# Editing a minibinder against a MoaD/ThiS family protein

The target is a bacterial protein of the MoaD/ThiS family, a group known for small, ubiquitin-like sulfur carriers.

Target sequence, possibly one domain of the protein: MKVLLNHPVRELDIPGPKRVKDLLQELALLPESVLVVRGDDLVTEDDTLRDNDRVEIRPVMSGGQGKSGRLGGRRVGRV

Starting binder, a helical design of 93 residues: SEELREIEEVAEILIEILSPYTIETYAKEYEILKNKITEKAARQVRRTIMAPIRHNLSPEDAREIMSKIRRLERKLGRARVVLMILKLLKEAQ

The site on the target combines hydrophobic side chains (L35, V60, M61), acidic ones (E32, D40, D41, E45) and exposed backbone around M61 and G63. The binder meets it mainly through helices 2 and 3 and the loop before helix 2. All structures and outcomes here are computed predictions, and experiments might show something different.

Each design is made from the best one so far, called the parent.

## E29I and I32R

Both edits lie in binder helix 2, where E29 grazes target V37 and L42, and I32 rests against target D40. Carrying E29I and I32R, the binder is predicted to attach more firmly, and this design becomes the parent.

I29 packs against target L42, while R32 hydrogen-bonds to the backbone of target D40 and forms a salt bridge with D41. The binder shifts, bringing its H55 onto target M61 and losing the backbone pairing of its I17 and S19 with target G63 and M61. Isoleucine plausibly suits a leucine neighbor better than glutamate does, but this comparison cannot separate the edits.

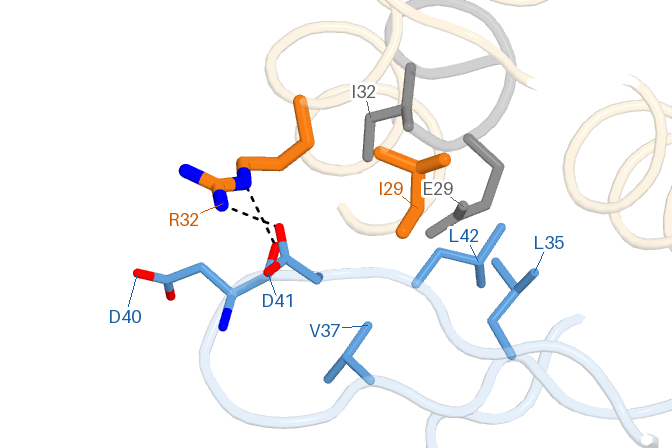
E29I and I32R, with old side chains in gray, new ones in orange, and target L35, V37, D40, D41 and L42 in blue. In every panel, a dashed line is a polar contact in that particular model; the text follows the consensus of the predictions, so the two can differ.

## S19T and A41G

Binder S19, in the loop, lightly touches target S62, and A41 in helix 3 brushes target L42 and T44. The predicted verdict on S19T with A41G is destabilizing for binding, so the parent stays.

T19 hydrogen-bonds to the backbone of target M61, but in the shifted pose binder Y21 loses its hydrogen bond to target N6. Glycine may also loosen helix 3, although either edit could be responsible.

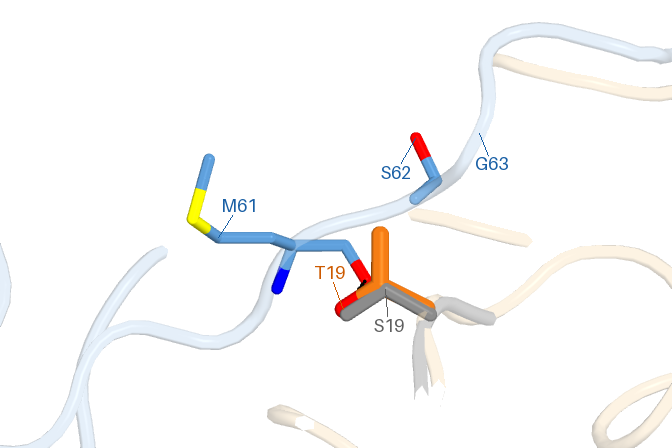
S19T beside target M61, S62 and G63, with the old binder laid onto the new pose.

## I29Y and A51S

Binder I29 sits against target L42, and A51 in helix 3 against target E32 and M61. The variant with I29Y and A51S is modelled to engage less strongly than the parent, and neither edit is kept.

Y29 reaches target L35 and V37 as well as L42, whereas S51 keeps only E32. Binder R32 loses its salt bridge. The bulkier ring may displace the binder, or serine may be too polar beside methionine.

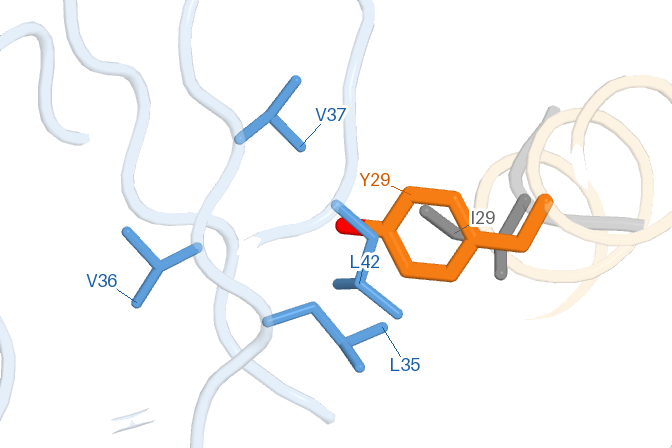
I29Y among target L35, V36, V37 and L42.

## I17Q and I65W

In the parent, neither I17 in helix 1 nor I65 in helix 4 contacts the target steadily. Together, I17Q and I65W reduce predicted binding sharply and are dropped.

W65 hydrogen-bonds to the backbone of target G69 and lies against R70 and L71, while Q17 skims target K67. These added contacts do not explain the loss. Possibly the isoleucines support the binder's own fold.

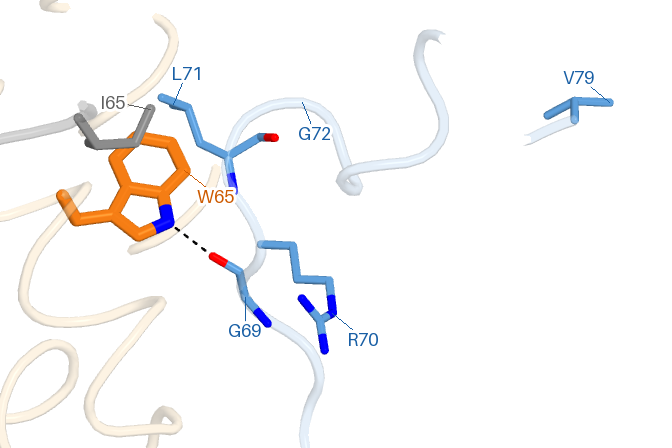
I65W with target G69, R70, L71, G72 and V79.

## I17Y and H55W

Binder I17 has no steady partner on the target, while H55 in helix 3 leans on target M61. With I17Y and H55W, the binder is expected to attach far less firmly, and the parent stands.

No reliable bound arrangement emerges, so the new contacts are unknown. Larger rings could crowd either the interface or the binder itself.

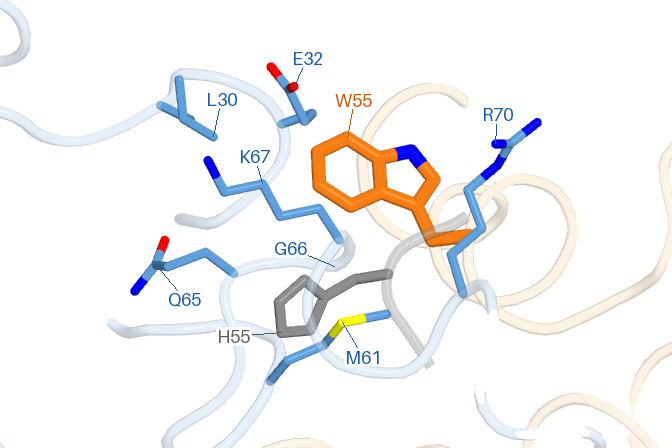
H55W with target residues including E32, M61, Q65 and K67.

## Q44K

Binder Q44, in helix 3, makes glancing contact with target P31, V34, V43, T44 and E45. Q44K is computed to destabilize binding and is not kept.

The lysine hydrogen-bonds to the backbone of target P31 and V34, pairs with E45, and packs against L35, L42 and T44. However, binder T48 and A51 come away from target E32. That loss, or the cost of partly burying a charge, may outweigh the gains.

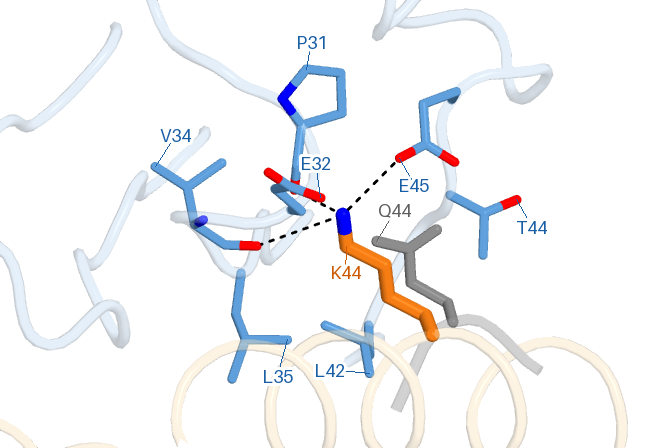
Q44K amid target P31, E32, V34, L35, L42, T44 and E45.

## Y21E and T48V

Binder Y21, in helix 2, hydrogen-bonds to target N6 and lies against N6, H7 and P59. T48, in helix 3, nestles among target E32, L35 and V60. The variant with Y21E and T48V is predicted to engage far less strongly than the parent and is set aside.

Its placement on the target is uncertain. Trading a well-packed ring for a charge is a plausible cause, though this design alone cannot assign blame.

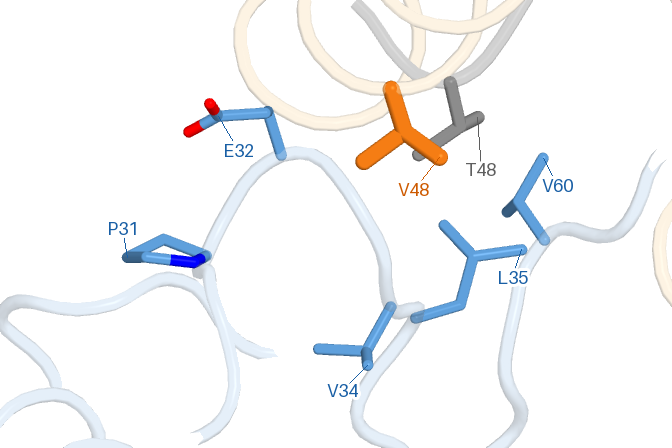
T48V with target P31, E32, V34, L35 and V60.

## T22S

Binder T22, in helix 2, rests on target V60. T22S does essentially nothing to predicted binding, so the parent is retained.

Serine keeps the V60 contact and hydrogen-bonds to the backbone of target M61, and binder I17 and S19 regain their backbone pairing. These gains may offset the missing methyl group and the lost contact between binder H55 and target M61.

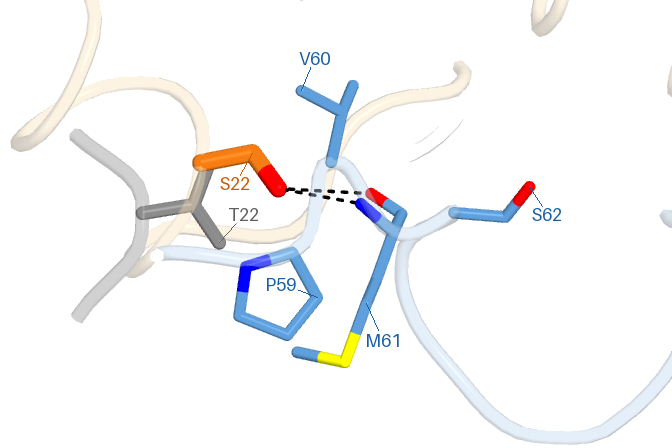
T22S alongside target P59, V60, M61 and S62.

## R47V and S58A

Binder R47, in helix 3, lies across target P31 and E32 and forms a salt bridge with E45. S58, in a binder loop, has no lasting target contact. Carrying R47V and S58A, the binder is predicted to hold less firmly, and both edits are discarded.

V47 touches only target E32, and A58 makes no steady contact. Losing the charge pair is the likeliest cause, though S58A may contribute.

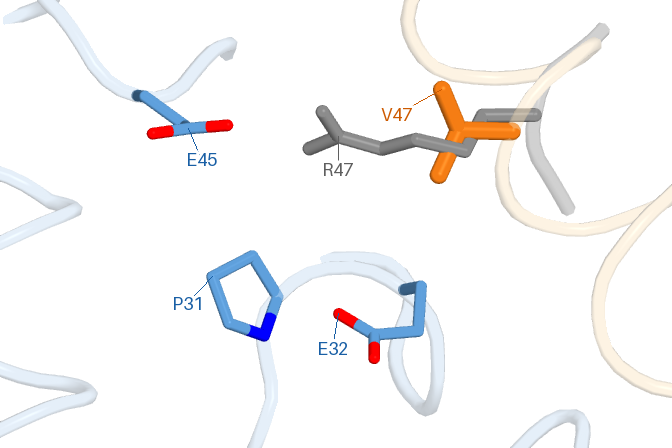
R47V facing target P31, E32 and E45.

## D61T

Binder D61, in helix 4, only brushes target G73 and R74. The modelled verdict on D61T is destabilizing for binding, leaving the parent unchanged.

T61 has no steady target contact, the pose shifts, and binder Y21 leaves target H7. The contacts explain little, but aspartate may offer a loose attraction to this arginine-rich stretch of the target.

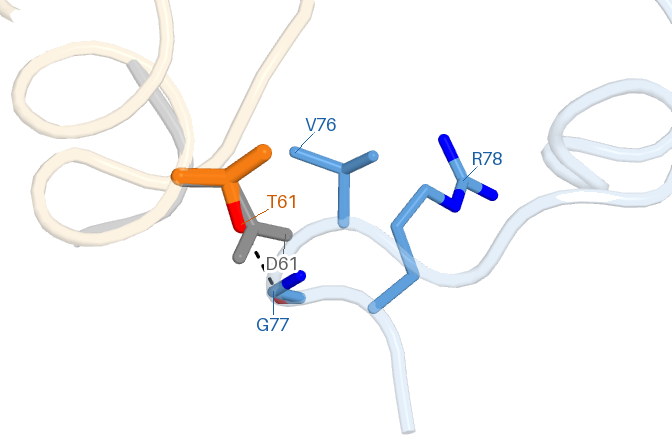
D61T with target V76, G77 and R78, the old binder overlaid on the new pose.

## R47H

This edit replaces only binder R47, the partner of target P31, E32 and E45. The R47H variant is expected to engage far less strongly than the parent and is not carried forward.

Histidine keeps just E32, and new contacts elsewhere, including a salt bridge from binder E9 to target R75, do not compensate. Like valine, histidine lacks arginine's reach and dependable positive charge, which suggests that pairing with target E45 matters.

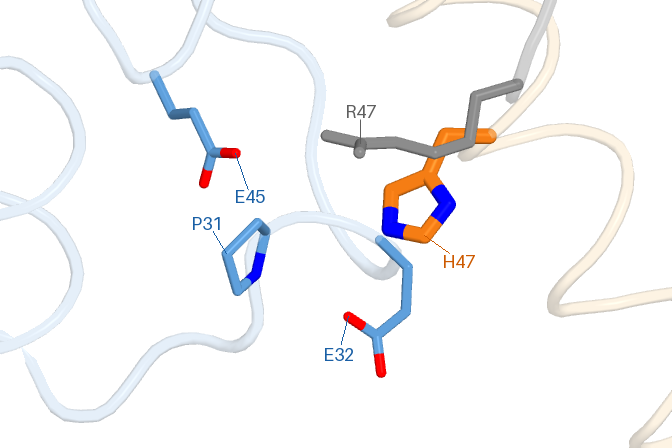
R47H facing target P31, E32 and E45.

## T48V

Binder T48, seated among target E32, L35 and V60, now changes by itself. T48V reduces predicted binding, so threonine stays.

Valine has a similar shape and touches the same residues, so the contacts leave the loss unexplained; the hydroxyl may suit this partly polar spot. The larger drop when Y21E accompanies this edit suggests that binder Y21 matters too.

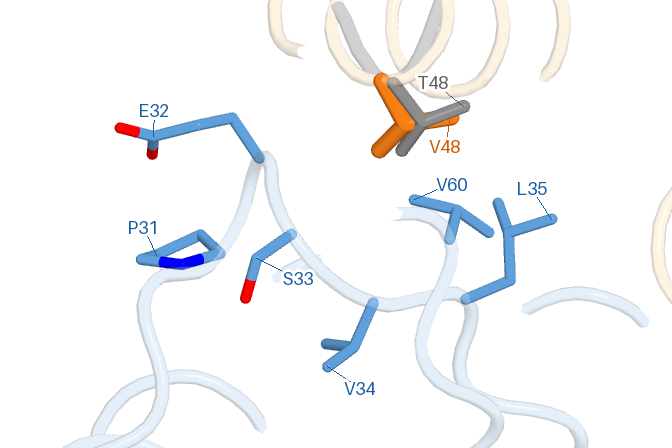
T48V among target P31, E32, S33, V34, L35 and V60.

## T48M

Methionine puts a longer, flexible side chain where binder T48 meets target E32, L35 and V60. With T48M, the binder is modelled to attach far less firmly, and the edit is dropped.

The complex has no dependable pose. Both valine and methionine remove the hydroxyl, and methionine probably also overfills the space.

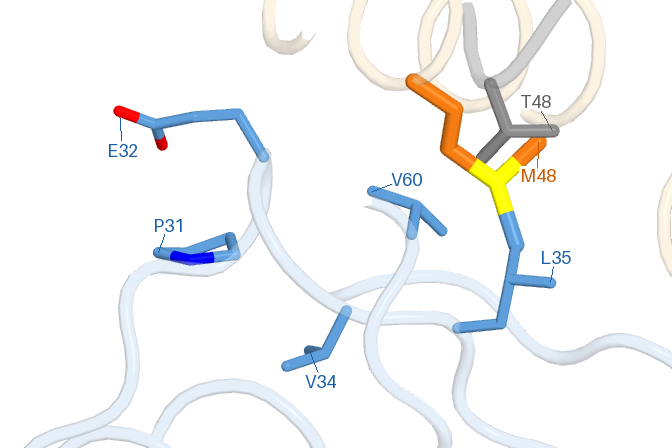
T48M with target P31, E32, V34, L35 and V60.

## T22M

In the parent, binder T22 contacts target V60. T22M is predicted to destabilize binding, so the parent remains.

Methionine spreads over target V60, M61 and S62, and the binder shifts. Since serine is tolerated here, the position seems to prefer a small hydroxyl-bearing residue that can sit close to the target backbone.

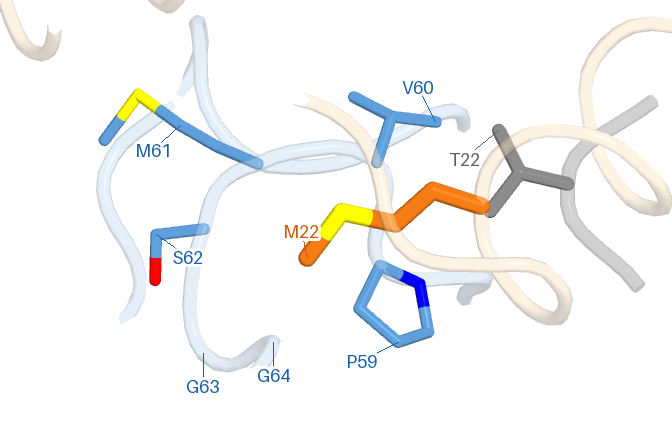
T22M along the target segment from P59 to G64.

## A41Q

Binder A41, in helix 3, scarcely reaches target L42 and T44. The A41Q variant is computed to engage more strongly than the parent and takes its place.

Glutamine packs against target L42 and hydrogen-bonds to its backbone, while binder Q44 gains a hydrogen bond to the backbone of target V34. The longer side chain appears to span a gap that alanine leaves open.

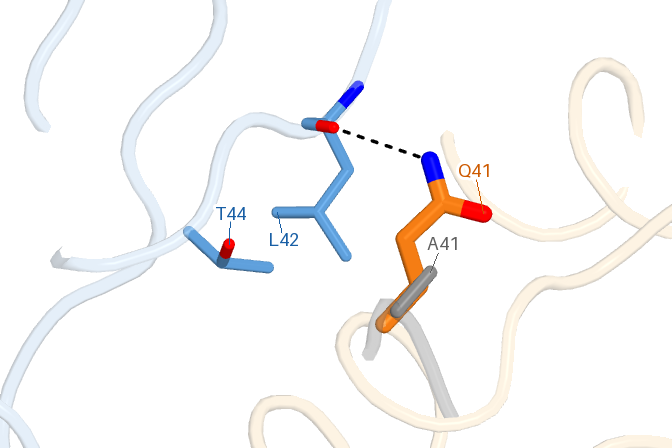
A41Q next to target L42 and T44.

## R32I

In the new parent, binder R32 lies against target D40 and hydrogen-bonds to its backbone. R32I restores the starting residue. It greatly improves predicted binding, and the edit is kept.

Isoleucine packs against target V37, D40 and D41. The pose shifts, and binder I17 and S19 again pair with the backbone of target G63 and M61. A compact hydrophobic residue probably lets both ends of the interface settle. The result also suggests that E29I drove the earlier gain, although A41Q has since changed the surroundings.

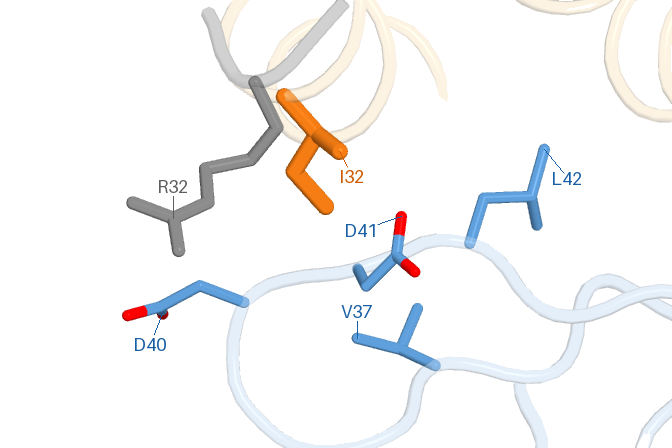
R32I beside target V37, D40, D41 and L42.

## E29I and A41Q together

The best design differs from the start by E29I and A41Q. It is predicted to bind far better, and its interface is modelled with confidence.

Final sequence: SEELREIEEVAEILIEILSPYTIETYAKIYEILKNKITEKQARQVRRTIMAPIRHNLSPEDAREIMSKIRRLERKLGRARVVLMILKLLKEAQ

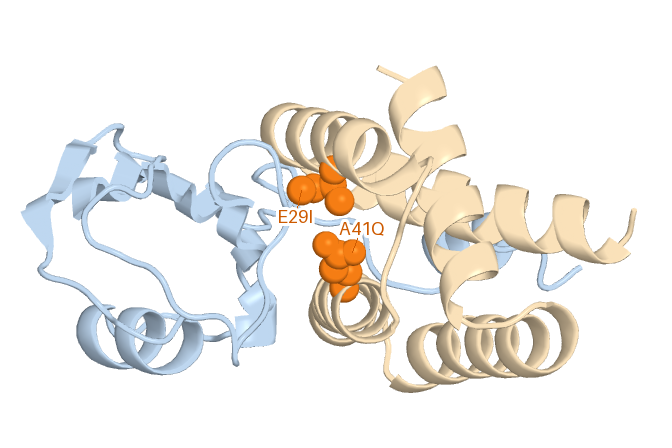
The final complex, with the target pale blue, the binder pale orange, and the side chains from E29I and A41Q as orange spheres.

## What this target wants from a binder

The predictions favor aliphatic side chains at binder positions 29 and 32, covering target L42 and V37, and glutamines at 41 and 44 that hydrogen-bond to the target backbone. They also favor arginine at 47 to reach target E45, threonine at 48 against target E32, L35 and V60, and threonine or serine at 22. Binder Y21 appears worth keeping against target N6, H7 and P59. Backbone pairing with target M61 and G63 features in the best design, but regaining it does not guarantee an improvement.

The predictions disfavor methionine at binder positions 22 and 48, valine at 48, lysine at 44, shorter residues at 47 and threonine in place of D61. Extra contacts alone are a poor guide, since several larger side chains touch more of the target in designs predicted to bind less well.